Engineer: What is the target, and where does the binder sit?

Analyst: It is a STAS domain-containing protein from Pirellulaceae, possibly just one domain of it. The site combines several helices with neighbouring loops, and the design is a 94-residue minibinder.

Engineer: Here is the target sequence: MNLEITSSKDNVVHVAIFGKVTQDATTRDVDRIAELLGAEAYSQNVLLNLRDTEMIDSSGIGWLLVCHKKFKENGGRMICYSAPPVVANVFRLMRMDLVFDSAANAAEAEKLAGVTSQE

And here is the starting binder: GESREEEIDRLIERLEEHFNSSPDFSEDAWEAWKKFFDRALRLSRIYQRLGKRAEAGGAAGAEQAAFYRRQYEDMLGALRYLADRLIERLEEQQ

Modelled complex:
């Protein structure tokens, strides 16, 4: 699993996830979100782009839940978007919509985050 | 009293009651959640055991022990939060 910042402005950070979100990806020795975004990562509005996520298993779901809880505790927000069918099917079966927000695409994710274009 | 794991087990039993009474959830959905909770709790126990083994290494294992304890506590906290959140949302849909 690789994480990459693809956009950072207007208090919204887009982070792309590549590869498999599985046990070895659950950051057994480092917090991957804090490593990428620094000490204030969980106080930001982070939009997770899942387009290039190959699969997710129960360990990956656990990782997302821990991240979601950290965002909630620190005043930030986690929104997932563009989940491919293999990921979206897991989210639908488990009703992850009852737990954290997800959107079809980046524009919808930004609307959920409360981002409006202001200059 | 009750350990954090026993509290989570009790919350999962309550969650099962809500799933069984909800027309919006299939049995397949509950089986997926039950499997997830079982596996997540097993993983947290592994972290707890790894932490105790690292503590047995004395000062040399202290950093690793702290890491595994944090993973254990974070997982249990997330599971409790999740169970509470699901129960809350299912009650709102009655």
């Amino acid at each position: 699993m690789n994480l990459e910042i693809t956009s950072s402005k207007d208090n919204v950070v887009h982070v792309a996830i590549f590869g498999k979100v599985t046990q070895d990806a659950t950051t057994r020795d480092v917090d991957r979100i804090a490593e990428l975004l620094g000490a204030e990562a969980y106080s930001q509005n982070v939009l997770l782009n899942l387009r290039d996520t190959e699969m997710i298993d129960s360990s990956g779901i656990g990782w997302l839940l821990v991240c979601h809880k950290k965002f909630k505790e620190n005043g930030g927000r986690m929104i997932c978007y563009s989940a491919p069918p293999v990921v979206a099917n897991v989210f639908r079966l488990m009703r992850m919509d009852l737990v954290f927000d997800s959107a079809a695409n980046a524009a919808e994710a930004e609307k959920l985050a409360g981002v409006t274009s202001q200059e | 009293g009750e350990s954090r794991e026993e509290e989570i087990d009790r919350l999962i039993e309550r969650l099962e009651e809500h799933f069984n009474s909800s027309p919006d959830f299939s049995e397949d959905a509950w089986e997926a959640w039950k499997k997830f909770f079982d596996r997540a709790l097993r993983l947290s126990r592994i972290y707890q055991r790894l932490g105790k083994r690292a503590e047995a290494g004395g000062a040399a294992g202290a950093e690793q022990a702290a890491f595994y304890r944090r993973q254990y506590e974070d997982m249990l906290g997330a599971l409790r939060y999740l169970a509470d959140r699901l129960i809350e949302r299912l009650e709102e849909q009655q």

Analyst: All structures and binding effects here are computed predictions, with no experimental measurement behind them. Each mutant is built on the best binder so far, the current lead, and compared with it.

Engineer: What happens with tyrosine in place of Phe36, in the binder's second helix?

Analyst: Phe36 rests against the target's Ser58, Ile61, Gly62, Leu65 and Met94. Predicted affinity decreases, so the starting design stays. The mutant cannot be placed reliably on the target. The added hydroxyl may be hard to accommodate in this largely nonpolar patch.

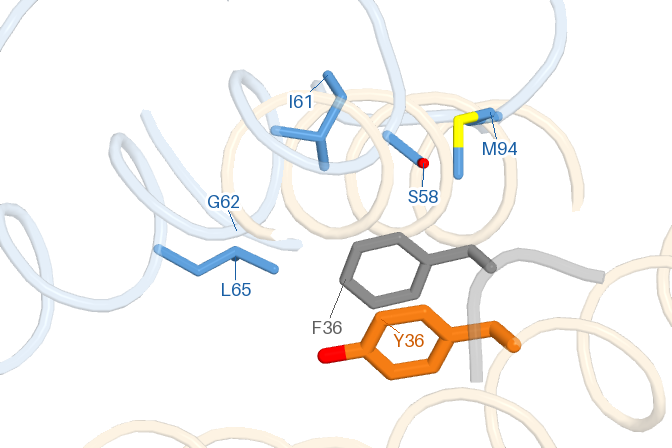
Tyrosine in place of Phe36, overlaid on the earlier design's pose near target Ile61, Leu65 and Met94, with the old side chain gray, the new one orange and target residues blue. The close-ups each come from a single predicted structure, whose polar contacts are dashed; the text goes by what most predictions agree on, which may be fewer bonds.

Engineer: And glycine in place of Phe67, in the third helix?

Analyst: Phe67 lies against the target's Arg28 and Asp29. The predicted effect is positive, and this becomes the current lead. Gly67 only grazes Asp29, but the binder's Gln64 now meets that residue, and its Tyr68 meets both. Removing the ring probably lets this charged loop settle against those neighbours.

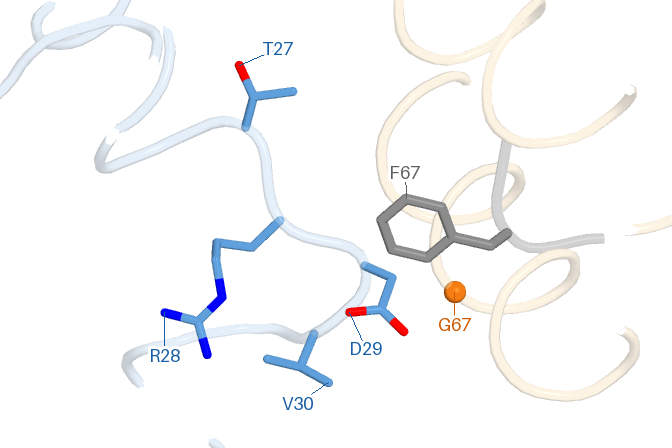
Glycine in place of Phe67, beside target Arg28 and Asp29.

Engineer: What about asparagine in place of Gln71?

Analyst: Gln71, on the same helix, hydrogen-bonds to the target backbone at Arg28 and Val30. Predicted affinity decreases, and Gln71 stays. Asparagine keeps only the Arg28 bond. It offers the same amide on a side chain one carbon shorter, apparently too short to reach both.

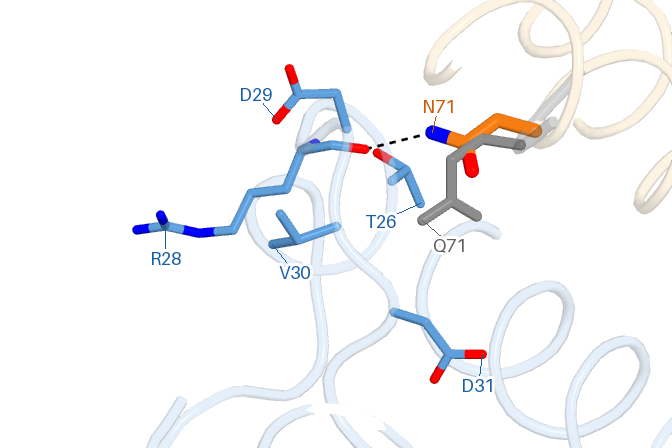
Asparagine in place of Gln71, near target Arg28 and Val30.

Engineer: Suppose we put tyrosine in place of Trp33, phenylalanine in place of Leu43 and valine in place of Arg85.

Analyst: In the second helix, Trp33 touches the target's Met94 and Met96 and hydrogen-bonds to the Met94 backbone, while Leu43 meets target Gln23 and Ser59. In the third, Arg85 just brushes target Leu98. Predicted affinity increases greatly, and all three substitutions carry forward. Tyr33 keeps the Met94 interactions but loses Met96, Phe43 adds Ser58, and Val85 sits against Leu98. A broader ring at 43 and a nonpolar partner for Leu98 could both help, but their shares cannot be separated.

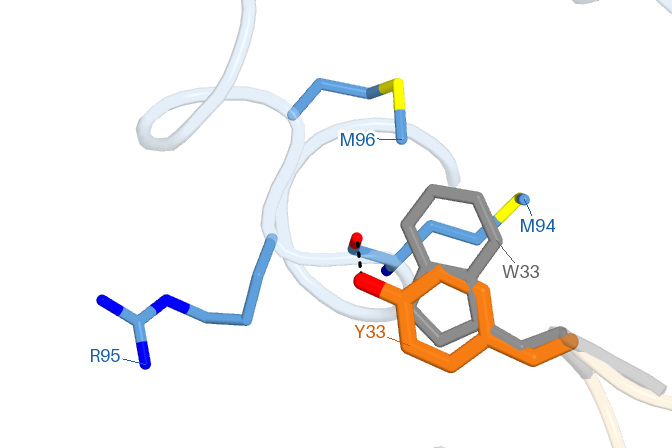
Tyrosine in place of Trp33, near target Met94 and Met96.

Engineer: How about leucine in place of Ser26, with tryptophan in place of Tyr81?

Analyst: Ser26, in a binder loop, has no lasting contact. Tyr81, in the third helix, touches the target's His68 and Lys69 and hydrogen-bonds to His68. The predicted effect is strongly negative, so neither is kept. Leu26 skims target Arg95, and Trp81 gains Val99 but gives up the hydrogen bond. The binder's Phe25 also loses target Leu98. A disturbed loop or the missing bond could be responsible.

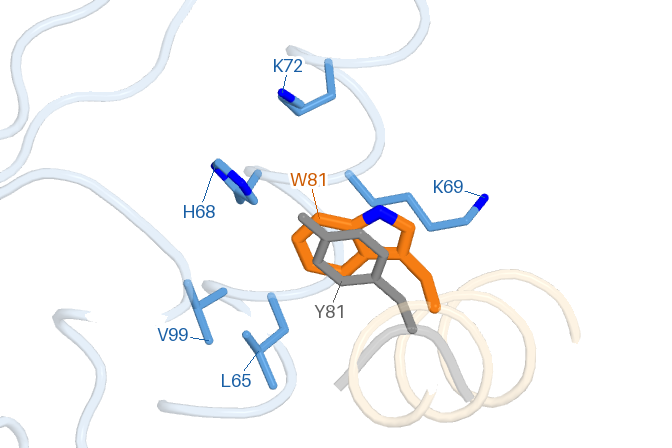
Tryptophan in place of Tyr81, near target His68, Lys69 and Val99.

Engineer: What comes of isoleucine in place of Ala29 and arginine in place of Gly67?

Analyst: The binder's Ala29 lightly touches target Leu93, and Gly67 lightly touches target Asp29. Predicted affinity decreases sharply, and the current lead stands. No dependable bound arrangement emerges. Arginine might seem a natural partner for aspartate, but added bulk at either position may crowd the interface.

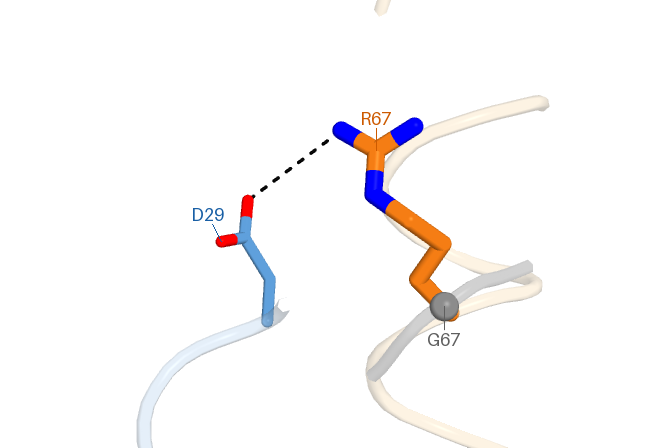
Arginine in place of Gly67, beside target Asp29.

Engineer: And tryptophan in place of Phe43?

Analyst: Phe43 covers the target's Gln23, Ser58 and Ser59. Here the predicted effect is negative, so phenylalanine remains. Tryptophan hydrogen-bonds to Gln23 but leaves both serines. The larger ring probably fits less well, and the new bond does not appear to compensate.

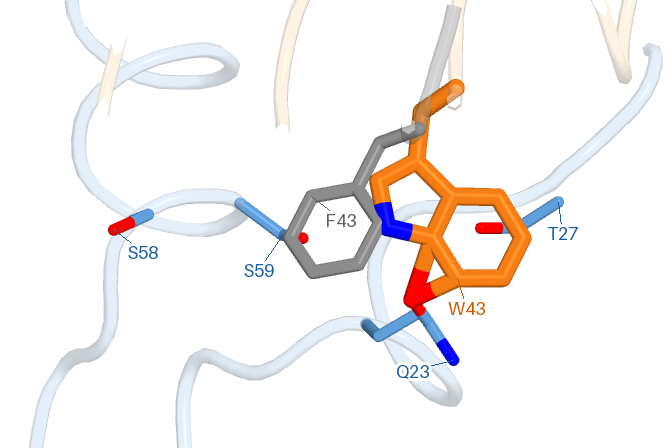
Tryptophan in place of Phe43, near target Gln23, Ser58 and Ser59.

Engineer: What does methionine in place of Ala40 do?

Analyst: Ala40, in the second helix, makes no persistent contact. Predicted affinity is essentially unchanged, and alanine stays. Met40 reaches the target's Ser58 and Ser59, and the binder's Met75 picks up target Val66. The contacts do not explain why these additions bring no gain.

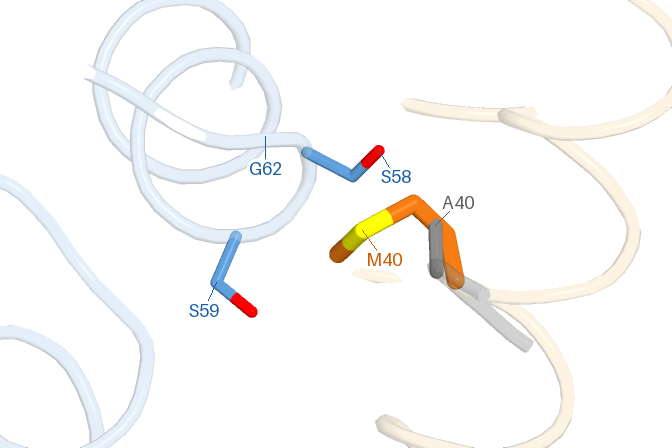
Methionine in place of Ala40, near target Ser58 and Ser59.

Engineer: What about tyrosine in place of Phe36 again, now on the current lead?

Analyst: Phe36 still occupies the target patch around Ile61, Gly62, Leu65 and Met94. Predicted affinity decreases steeply, and the mutant is dropped. This time tyrosine is modelled with the same neighbours, plus a hydrogen bond to the target's Gly62 backbone. Stripping water from a hydroxyl in such a spot may cost more than that bond returns.

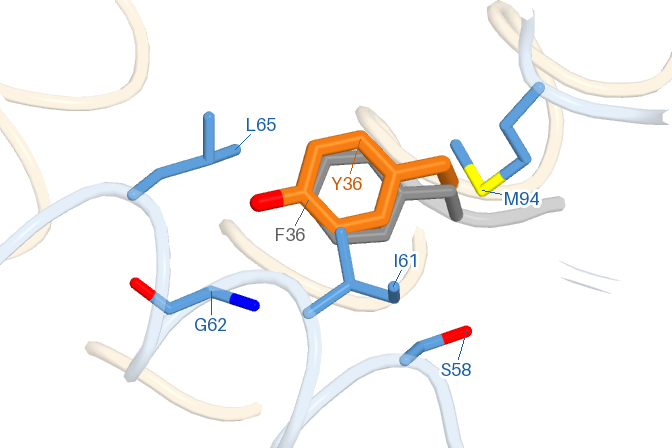
Tyrosine in place of Phe36, among target Ser58, Ile61, Gly62, Leu65 and Met94.

Engineer: Take serine in place of Lys35, glycine in place of Ala78 and histidine in place of Tyr81.

Analyst: Lys35 grazes target Ser58, Ala78 nestles against target Leu65 and Val66, and Tyr81 engages His68 and Lys69. The predicted effect is large and negative, so none is retained. Ser35 makes no regular contact, and Gly78 only skims the target. His81 keeps the His68 hydrogen bond and the Lys69 contact but no longer lies against His68. The smaller residues likely loosen the packing, and glycine may weaken the binder's helix.

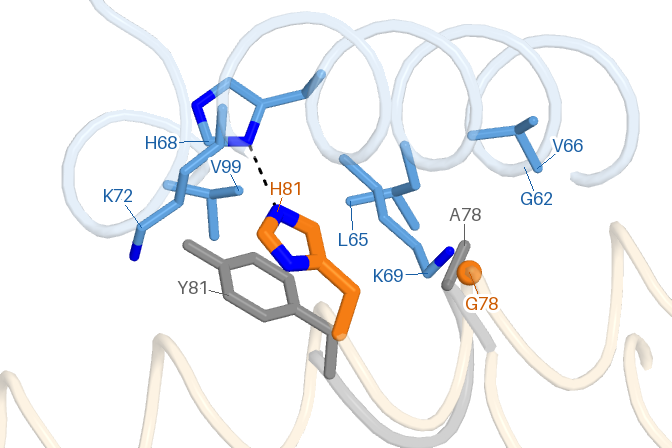
Histidine in place of Tyr81 and glycine in place of Ala78, near target Leu65, Val66, His68 and Lys69.

Engineer: And methionine in place of Phe36, with asparagine in place of Ala78?

Analyst: Both original residues touch the target's Leu65, from different binder helices. Predicted affinity decreases by a wide margin, leaving the current lead in place. The mutant's position on the target is uncertain. Losing the flat ring or pushing an amide against nonpolar side chains could each be the cause.

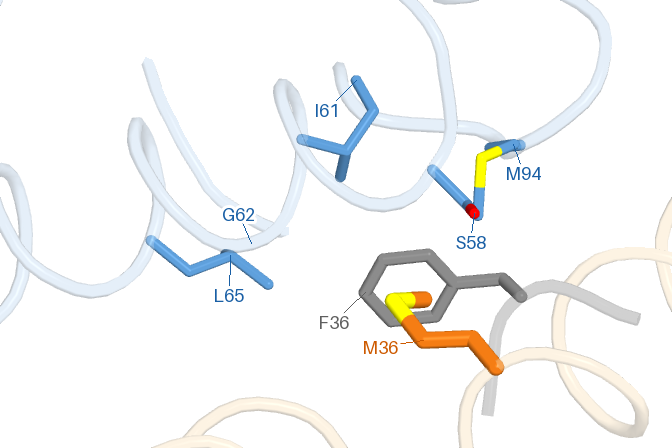
Methionine in place of Phe36, near target Ile61, Leu65 and Met94.

Engineer: What about tryptophan in place of Phe36 and tyrosine in place of Gly67?

Analyst: Phe36 spans the target patch from Ser58 across to Met94, and Gly67 sits by target Asp29. The predicted effect is heavily negative, and both are discarded. Trp36 hydrogen-bonds to the target's Ser58 backbone but loses Met94, while Tyr67 bonds to its Thr27 backbone. The binder's Gln64 loses target Asp29, and its Tyr68 loses Arg28. That fits a ring at 67 obstructing the loop, though tryptophan may share the blame.

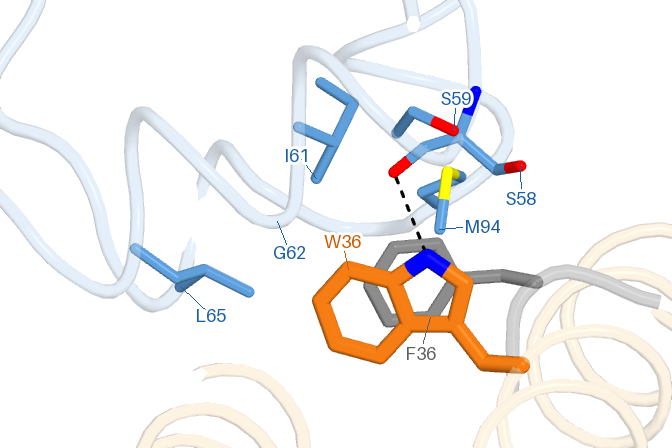
Tryptophan in place of Phe36, near target Ser58, Ile61, Leu65 and Met94.

Engineer: How does glutamine in place of Ala32 fare, with threonine in place of Met75?

Analyst: Ala32, in the second helix, touches target Leu93, and Met75, in the third, lies over target Gly62. There is a large decrease in predicted affinity, so both originals stay. Gln32 still meets Leu93, but Thr75 loses steady contact. Threonine is probably too short to cover the glycine, and a polar amide may suit Leu93 poorly.

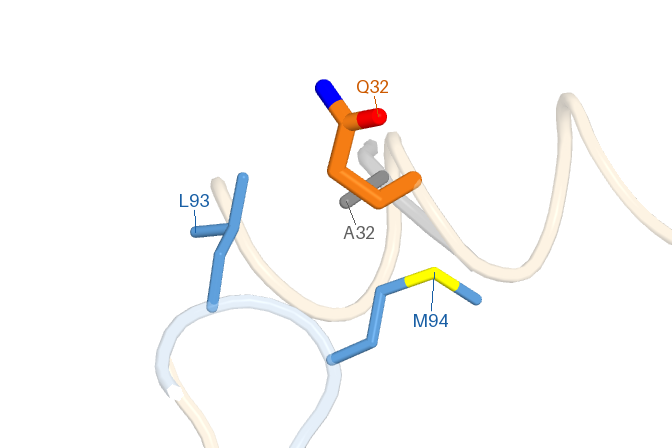
Glutamine in place of Ala32, near target Leu93 and Met94.

Engineer: Consider threonine in place of Tyr33, serine in place of Lys35 and asparagine in place of Arg89.

Analyst: Tyr33 touches and hydrogen-bonds to target Met94, Lys35 brushes Ser58, and Arg89, late in the third helix, leans on target Leu98. The predicted effect is about neutral, and the current lead is unchanged. Thr33 lets go of the target, while Ser35 and Asn89 keep similar contacts. The binder's Leu82 gains target Met96. Tyr33 may therefore be dispensable, unless the other changes offset its loss.

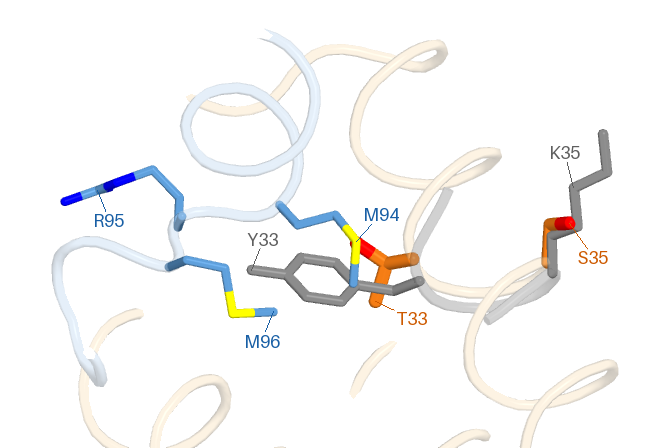
Threonine in place of Tyr33 and serine in place of Lys35, with target Met94, Arg95 and Met96.

Engineer: What about tryptophan in place of Tyr81, paired with methionine in place of Gln93?

Analyst: Tyr81 has its hydrogen bond to target His68 and its contact with Lys69, while Gln93, near the binder's end, has no stable partner. Predicted affinity increases, and this becomes the current lead. Trp81 forgoes the bond but spreads across the target's His68, Lys69, Lys72 and Val99, and Met93 reaches Leu98. Broader nonpolar coverage is the likely reason, though neither substitution is isolated. This also suggests that Leu26 hurt the earlier Trp81 mutant.

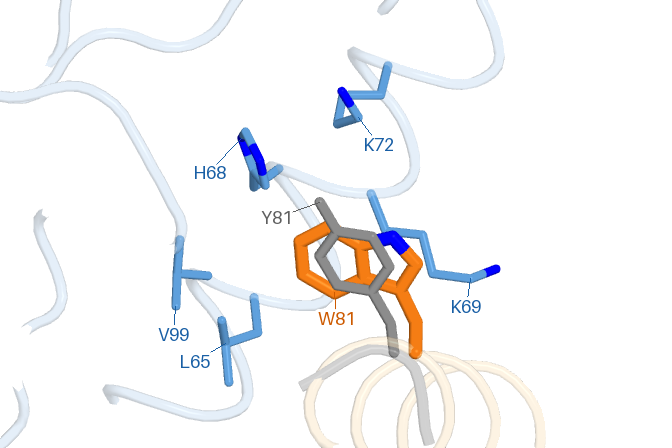
Tryptophan in place of Tyr81, near target His68, Lys69, Lys72 and Val99.

Engineer: And arginine in place of Asp28, lysine in place of Leu50 and lysine in place of Arg89?

Analyst: The binder's Asp28 and Leu50 only graze target Leu93 and Thr27, respectively. Arg89 touches target Leu98 and hydrogen-bonds to its backbone. Predicted affinity holds about level, and none is adopted. The light contacts persist, and Lys89 keeps Leu98 without the bond. These peripheral positions seem tolerant.

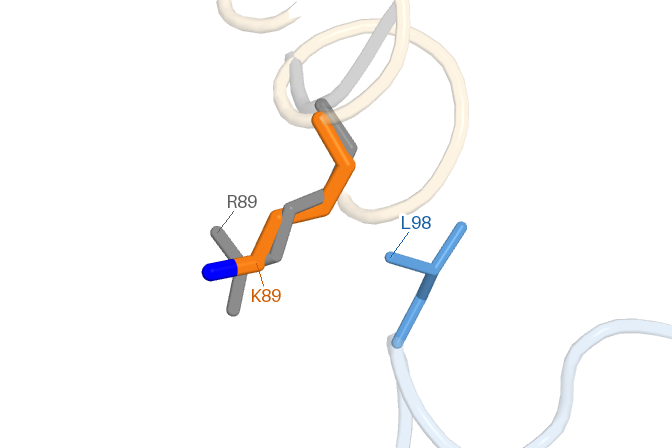
Lysine in place of Arg89, beside target Leu98.

Engineer: Which design comes out best overall?

Analyst: The one carrying Tyr33, Phe43, Gly67, Trp81, Val85 and Met93. Its predicted affinity is far above that of the starting design, and its interface is modelled with confidence. Its sequence is: GESREEEIDRLIERLEEHFNSSPDFSEDAWEAYKKFFDRALRFSRIYQRLGKRAEAGGAAGAEQAAGYRRQYEDMLGALRWLADVLIERLEEMQ

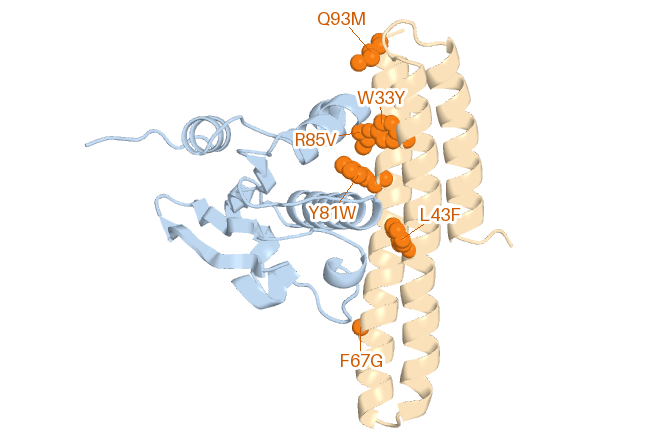
The whole final complex, with the target pale blue, the binder pale orange and side chains that differ from the start as orange spheres.

Engineer: So what does this target want from a binder?

Analyst: The predictions favor a nonpolar core, with the binder's Phe36 against target Ile61, Gly62, Leu65 and Met94, and its Phe43 over Gln23, Ser58 and Ser59. Along the target's 28 to 30 loop, they favor glycine at binder position 67 and the reach of glutamine at 71.

From combined substitutions, and so less certainly, they favor alanine at binder positions 32 and 78, methionine at 75, a large aromatic at 81, and nonpolar side chains at 85 and 93 facing target Leu98. Binder positions 28, 33, 35, 40, 50 and 89 look more forgiving.

They argue against a hydroxyl at 36, a larger ring at 43, bulk at 67 and a shorter amide at 71. An extra hydrogen bond is no assurance of higher predicted affinity here, and close fit appears to matter more.